Single substitutions in a minibinder against a bacterial pyrophosphokinase

A lone tyrosine, set on a strand among isoleucine, glycine and glutamate residues, is the only aromatic side chain at this site on bacterial 2-amino-4-hydroxy-6-hydroxymethyldihydropteridine pyrophosphokinase, an enzyme of folate synthesis. The site continues from the strands onto helices and loops that mix nonpolar and acidic residues. All structures and binding effects described here are computed from models of the complex, and none is measured.

Target sequence: MARHIAYIGLGSNLGDRYSNLARAVDRIRQLPSTLVEGQSGNYLTAPMGPRDQPDFLNSVIGISTEMSPGGLLDALKEIEKSLGREETYRWGPRLIDIDILLYDEIVIDEEDLKIPHPRMHEREFALEPLCEIAPDALHPAMGKTVEQILRELRNK

Starting minibinder, 67 residues: NEEPQPVTEAQRRRTEELLRALRAIGRSTPFARQLARSALNPQLSGESRAKRLAFFQRVYEQAAAEQ

Co-folded model of the target and the binder:
């Protein structure tokens, strides 16, 4: 089985945000045939809504895995669920968001699976931590490195 | 905005030492090798290369702590 490189975005703005991110990484480390290779620092991002909402804490990890893109997505959604999505009211905010940003240099555009993440190029809170650990990673749909995309976003 | 700077021999040696250290603990992964190539990219400013080497050092430290 071939090993693949994936970059996973993590975000939390509810509860103990640092603990939520750490627990998510620990659960990802437990996935089959998966190794957490590197982790960015944590970045505070102001919420887009009312000023009384807590800031988001965001990070990115790089992983090696033998899991397929679909299998990985399913596993990550189960981790989101297990870390407290079911422990809150259905309409309440969840404790953790986990997204696949990149998986090797592939492009997948299916109803329930989109890689690269369709909004990552607009999101400094994803690009900045990703640029910390993988500035040369290629966004295969845009033909630009993460560093180029972040630079262009900041210059708008 | 910063001009590219050539990779110094010290920077090349440090990168190779980190890769060798990762290999010694079984962690010379495709990720680690890609990171090493990134740190040796000749188009980097000195500041950018310093950041990549610092991160590469942290990757080794974390991998070693997991042993």
């Amino acid at each position: 089985m071939a090993r693949h490189i994936a970059y996973i975005g993590l975000g939390s703005n509810l509860g103990d945000r640092y603990s939520n991110l750490a627990r998510a990484v620990d659960r990802i480390r437990q996935l089959p045939s998966t190794l957490v290779e590197g982790q960015s620092g944590n970045y505070l991002t102001a919420p887009m809504g009312p000023r009384d909402q807590p800031d988001f804490l965001n990070s990115v990890i790089g992983i090696s895995t033998e899991m397929s893109p679909g299998g990985l997505l399913d596993a990550l959604k189960e981790i989101e669920k297990s870390l407290g999505r079911e422990e809150t009211y259905r309409w309440g905010p969840r404790l953790i968001d986990i997204d696949i940003l990149l998986y090797d240099e592939i492009v997948i555009d299916e109803e329930d699976l989109k890689i690269p993440h369709p909004r990552m190029h607009e999101r400094e809170f994803a690009l900045e931590p990703l640029c910390e650990i993988a500035p040369d990673a290629l966004h295969p749909a845009m033909g630009k490195t993460v560093e180029q995309i972040l630079r262009e976003l900041r210059n708008k | 905005n910063e001009e590219p700077q050539p990779v110094t021999e010290a920077q090349r040696r440090r990168t190779e030492e980190l890769l060798r250290a990762l290999r010694a603990i079984g962690r010379s992964t495709p990720f680690a090798r890609q990171l090493a190539r990134s740190a040796l990219n000749p188009q980097l400013s000195g500041e950018s290369r310093a950041k990549r080497l610092a991160f590469f050092q942290r990757v080794y430290e974390q991998a070693a702590a997991e042993q």

In the starting model, binder Arg27, Thr29, Pro30 and Phe31 lie against the target's strands, which carry Ile5, Tyr7, Leu35, Glu37 and Gly38. Binder Ser38 hydrogen-bonds to target Asp136, while Arg52, Phe55 and Arg58 of the binder's third helix face the region around target Glu132, Ile133 and Pro135. Each design makes one substitution in the reference, meaning the best design so far, and is compared with it.

Phe31Trp sends computed binding sharply down. In the reference, this phenylalanine of the binder's second helix rests on target Tyr7, Glu37 and Gly38. With tryptophan, no reliable placement of the binder emerges, so its contacts cannot be read. The larger double ring may not fit the space against the strands. Phe31 stays.

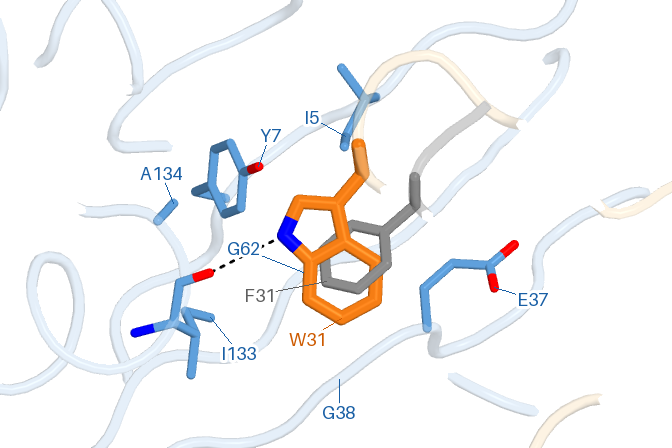
Phe31Trp near target Ile5, Tyr7, Glu37 and Gly38, with the old side chain in gray, the new one in orange and target residues in blue. The close-ups each come from a single predicted structure, whose polar contacts are dashed; a bond that most other predictions lack is treated as absent in the text.

With Thr29Ile, computed binding falls steeply. The threonine sits in a binder loop, where it both lies against target Glu37 and hydrogen-bonds to it. The isoleucine design has no dependable bound arrangement. Isoleucine keeps the branched shape but lacks the hydroxyl, which suggests that the glutamate needs a polar partner here. The substitution is discarded.

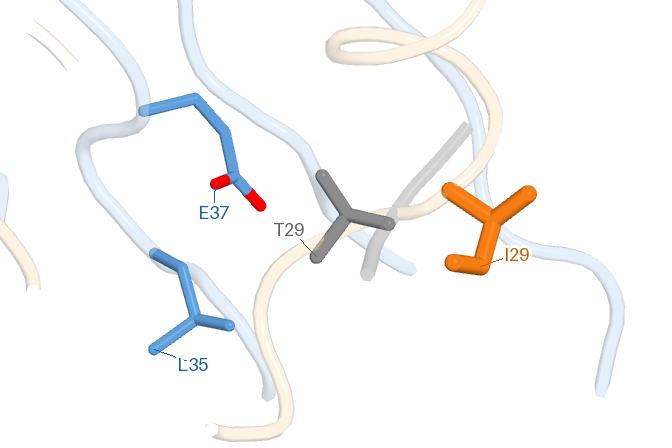
Thr29Ile beside target Leu35 and Glu37.

Leu35Thr raises computed binding. The binder's Leu35, in the second helix, only grazes target Ile133, and threonine makes no lasting contact with the target. The new contacts appear at binder Phe31, which now also meets target Ile5 and Gly62. A smaller side chain at position 35 may let the helix settle more favorably against the strands. This design becomes the reference.

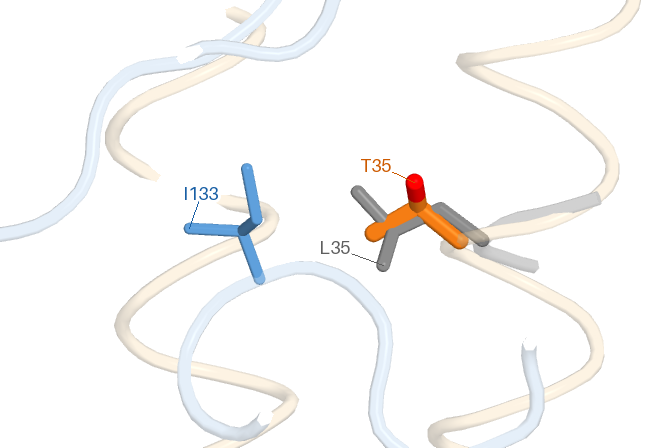
Leu35Thr near target Ile133.

Computed binding goes up with Glu66Asp. Near the end of the binder's third helix, Glu66 forms a salt bridge with target Arg29. Aspartate keeps the charge on a shorter side chain and only brushes target Arg29 and Val36. These contacts do not explain the gain. Asp66 is carried forward alongside Thr35.

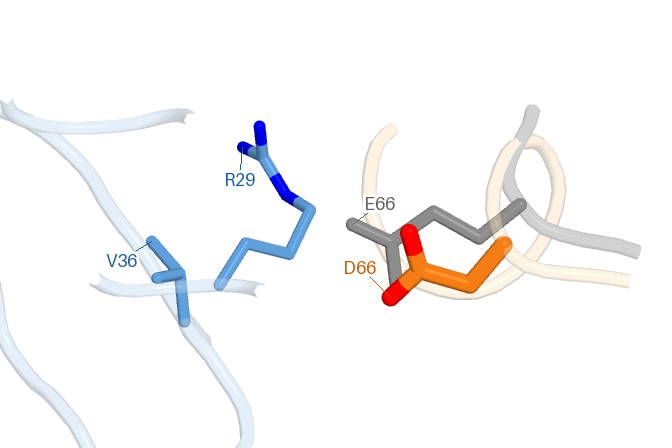
Glu66Asp with target Arg29 and Val36.

Arg27His brings a large drop in computed binding. From its binder loop, Arg27 leans on target Leu35, whereas histidine keeps no consistent contact. The long hydrocarbon stem of arginine can cover a nonpolar neighbor, and the shorter ring probably cannot reach as far. The reference is unchanged.

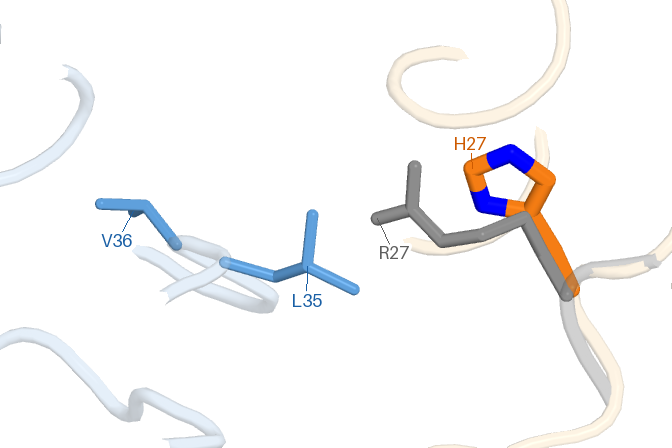
Arg27His next to target Leu35 and Val36.

For Arg58Val, computed binding goes down. Arg58, in the binder's third helix, pairs with the carboxylate of target Glu132, and valine has no stable contact in its place. Losing the salt bridge may contribute, but valine is also short and branched close to the backbone, which suits a helix poorly. This design cannot separate those effects, and Arg58 is retained.

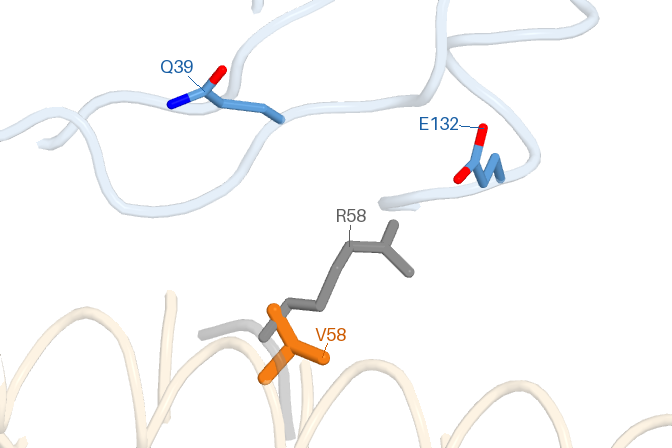
Arg58Val near target Gln39 and Glu132.

Arg27Gly lowers computed binding greatly. Glycine removes the side chain that lay on target Leu35, and the complex can no longer be modelled with confidence. It may also loosen the binder loop. Taken with the histidine result, this suggests that the reach of arginine matters in this reference, which keeps Arg27.

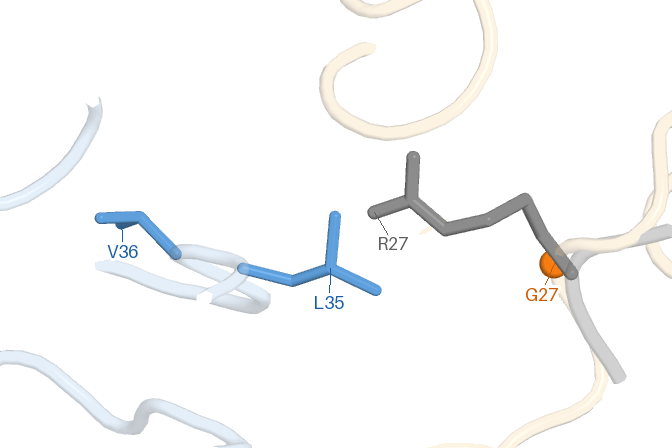
Arg27Gly, laid onto the earlier design's pose, with target Leu35 and Val36.

A steep fall in computed binding follows Val59Tyr. The valine, in the binder's third helix, makes only glancing contact with target Glu37, and the tyrosine design yields no trustworthy pose. A bulky ring may crowd the interface or the binder's own helices, so a light contact need not mean spare room. Val59 remains.

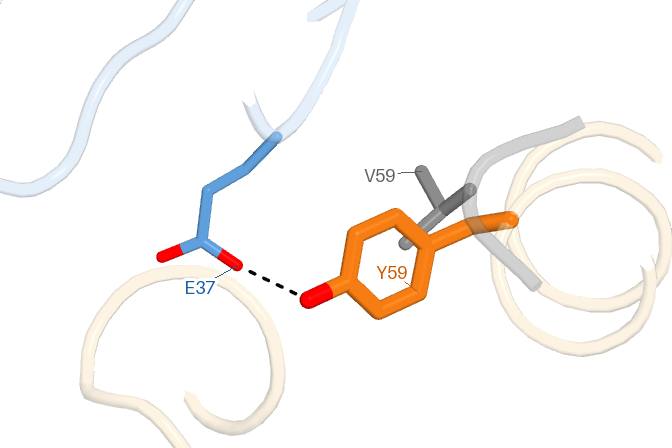
Val59Tyr beside target Glu37.

Arg52Leu drives computed binding strongly up. In the binder's third helix, Arg52 lies on target Pro135 and forms salt bridges with Asp136 and Glu147. Leucine gives up the charge pairing and nestles against target Ile133 and Pro135, and the binder shifts its position. Binder Glu2 now touches target Arg151, binder Asn41 hydrogen-bonds to Asp136, and binder Leu44 meets Pro135. A compact nonpolar side chain appears to suit the isoleucine and proline better, while letting the neighboring binder loop engage. This design, which also carries Thr35 and Asp66, becomes the reference.

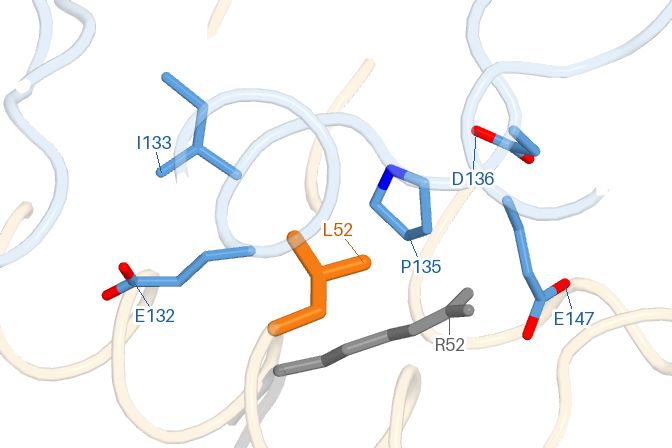
Arg52Leu among target Ile133, Pro135, Asp136 and Glu147.

Asn41Leu takes computed binding far down. In the reference, this asparagine of a binder loop hydrogen-bonds to target Asp136, while the leucine design finds no convincing bound position. Leucine is similar in size but cannot donate a side-chain hydrogen bond, so it probably leaves the carboxylate poorly satisfied. Asn41 is kept.

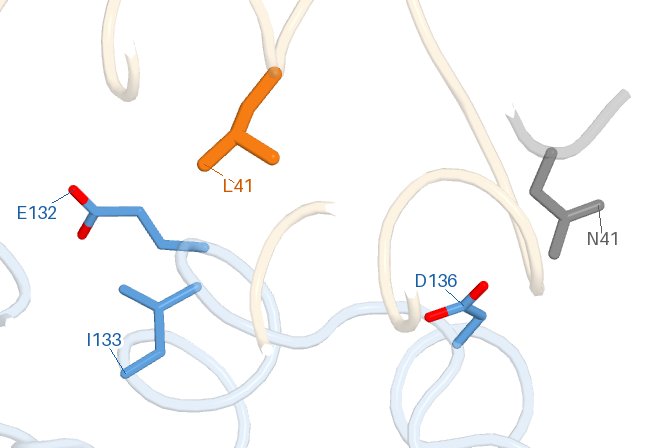
Asn41Leu, laid onto the earlier design's pose, near target Glu132, Ile133 and Asp136.

Arg58Leu leaves computed binding about level. Binder Arg58 now hydrogen-bonds to the backbone of target Gln39 as well as pairing with Glu132, and leucine holds no regular contact with the target. Those polar interactions therefore seem dispensable here. Leucine favors helices more than valine does, which could explain their different outcomes, although the two are tested in different references. The reference keeps arginine.

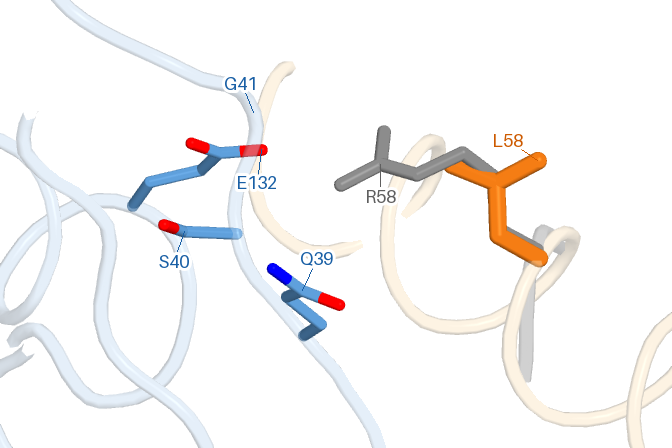
Arg58Leu near target Gln39, Ser40, Gly41 and Glu132.

Computed binding declines with Phe55His. The phenylalanine, in the binder's third helix, covers target Gly38, Gln39 and Ile133, while histidine retains Gly38 and Ile133. Binder Arg58 also loses its hydrogen bond to the Gln39 backbone. A new salt bridge from binder Glu2 to target Arg151 and a contact from binder Phe31 to Gly38 do not make up the difference. The smaller, more polar ring is probably a poorer cover for this surface, and it is not adopted.

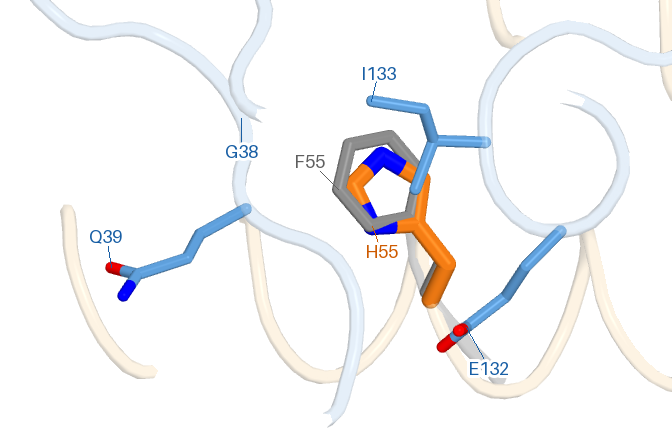
Phe55His against target Gly38, Gln39 and Ile133.

With Phe31Leu, computed binding holds roughly steady. Binder Phe31 contacts target Ile5, Tyr7, Glu37 and Gly62, and leucine keeps all but Tyr7. Binder Gln34 loses its hydrogen bond to Tyr7, while binder Pro30 gains contact with target Arg3 and Ile5. Together with the tryptophan result, this points to a need for a nonpolar side chain of moderate size, aromatic or not. Phe31 stays in the reference.

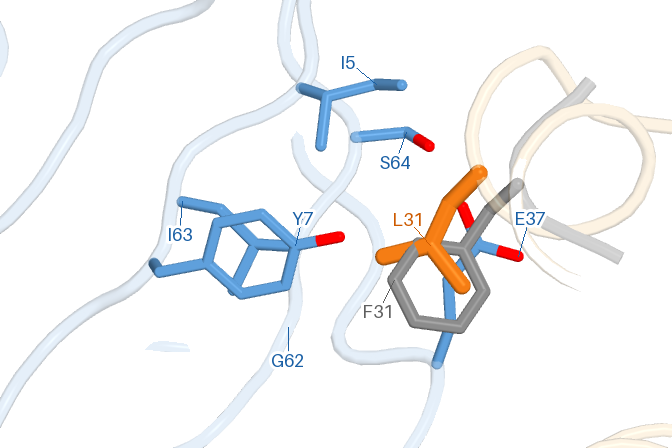
Phe31Leu with target Ile5, Tyr7, Glu37 and Gly62.

Phe55Leu reduces computed binding. Leucine still meets target Ile133 but no longer covers Gly38 or Gln39, and the binder moves. Binder Pro30 gains contact with target Ala2, Arg3 and His4. Meanwhile, the binder loses the contacts from Glu2 to target Arg151 and from Leu44 to target Asp136, along with the hydrogen bond from Gln34 to target Tyr7. Nonpolar character alone seems insufficient, perhaps because a broad, flat ring fits better over the backbone exposed at a glycine. Phe55 is retained.

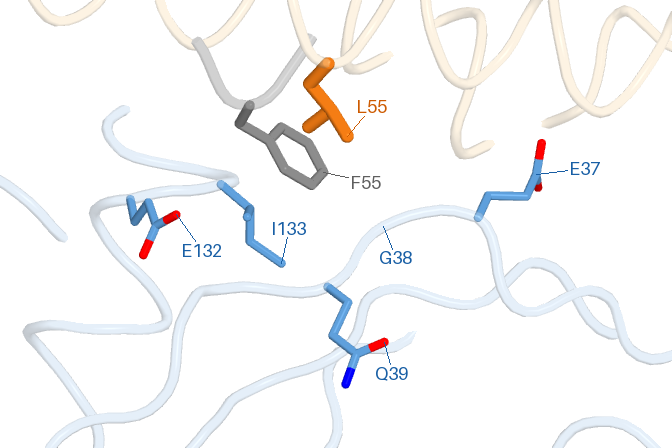
Phe55Leu near target Gly38, Gln39 and Ile133.

Gln34Asp makes little difference to computed binding. The glutamine, in the binder's second helix, hydrogen-bonds to target Tyr7, and the shorter aspartate has no persistent target contact. The bond seems to add little, perhaps because water can satisfy the same groups. The reference does not change.

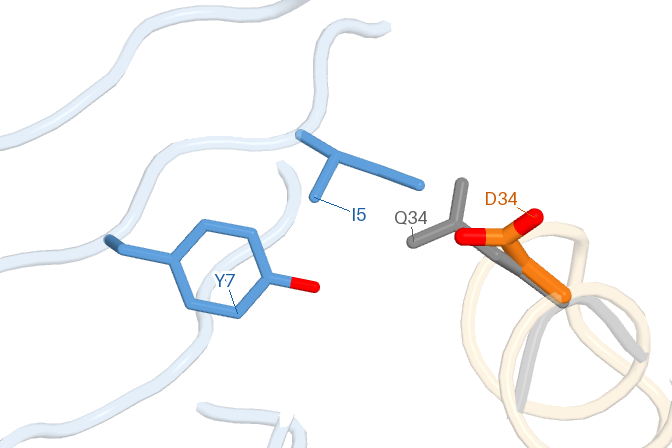
Gln34Asp beside target Ile5 and Tyr7.

Computed binding is essentially unmoved by Gln34Met. Methionine trades the hydrogen bond with target Tyr7 for a nonpolar contact with target Ile5. Since amide, acidic and nonpolar side chains fare alike, binder position 34 appears tolerant. Gln34 remains.

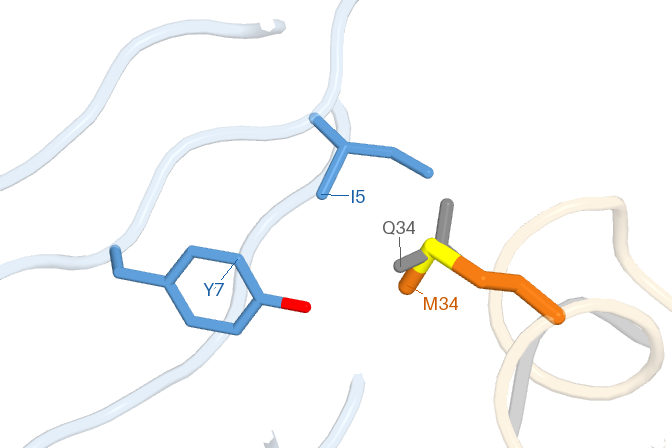
Gln34Met beside target Ile5 and Tyr7.

Phe55Glu cuts computed binding severely. The ring that covers target Gly38, Gln39 and Ile133 gives way to a carboxylate, and no credible pose results. Glutamate probably both loses the packing and brings an unfavorable charge close to target Glu132. That would fit a larger loss than with histidine or leucine. The substitution is dropped.

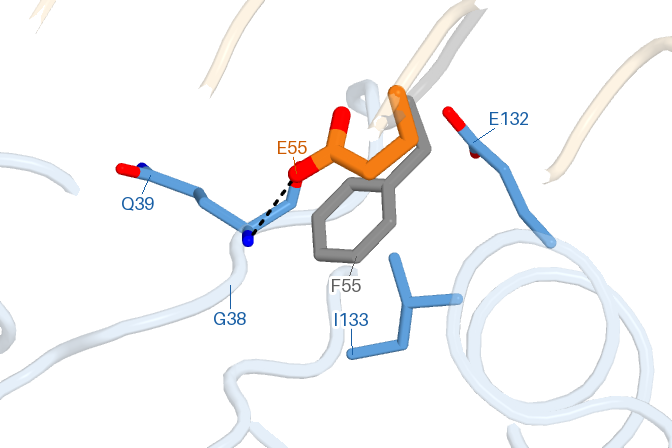
Phe55Glu near target Gly38, Gln39, Glu132 and Ile133.

The best design overall is Leu35Thr + Arg52Leu + Glu66Asp. Its computed binding is far above that of the starting design, and its interface is predicted with confidence.

Final sequence: NEEPQPVTEAQRRRTEELLRALRAIGRSTPFARQTARSALNPQLSGESRAKLLAFFQRVYEQAAADQ

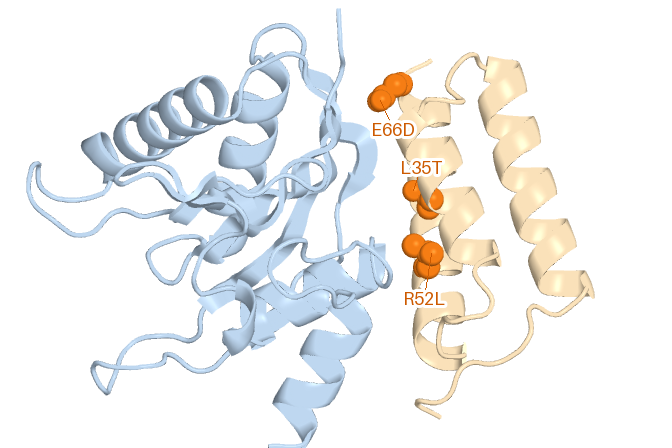
The final complex, with the target in pale blue, the binder in pale orange and the side chains that differ from the start as orange spheres.

For this target, the predictions favor a nonpolar center with well-placed hydrogen-bond donors around it. Binder position 55 does best with phenylalanine across target Gly38, Gln39 and Ile133, and position 52 with leucine against Ile133 and Pro135. Position 31 takes phenylalanine or leucine over target Ile5, Glu37 and Gly62. The target's acidic residues are met by neutral polar side chains, notably binder Thr29 at Glu37 and Asn41 at Asp136. Binder Ser38 also hydrogen-bonds to Asp136, and Ser45 and Ser48 to Glu147, though these serines are untested.

The predictions also favor threonine at binder position 35, aspartate at 66 and arginine at 27, although none is among the main contacts of the final model. Position 34 is permissive, and position 58 accepts leucine in place of arginine, while valine fares worse in an earlier reference. They argue against extra bulk at positions 31 and 59, histidine or glycine at 27, nonpolar replacements at 29 and 41, and smaller or acidic side chains at 55. Salt bridges alone are a poor guide here, since computed binding goes up when they are given up at positions 52 and 66.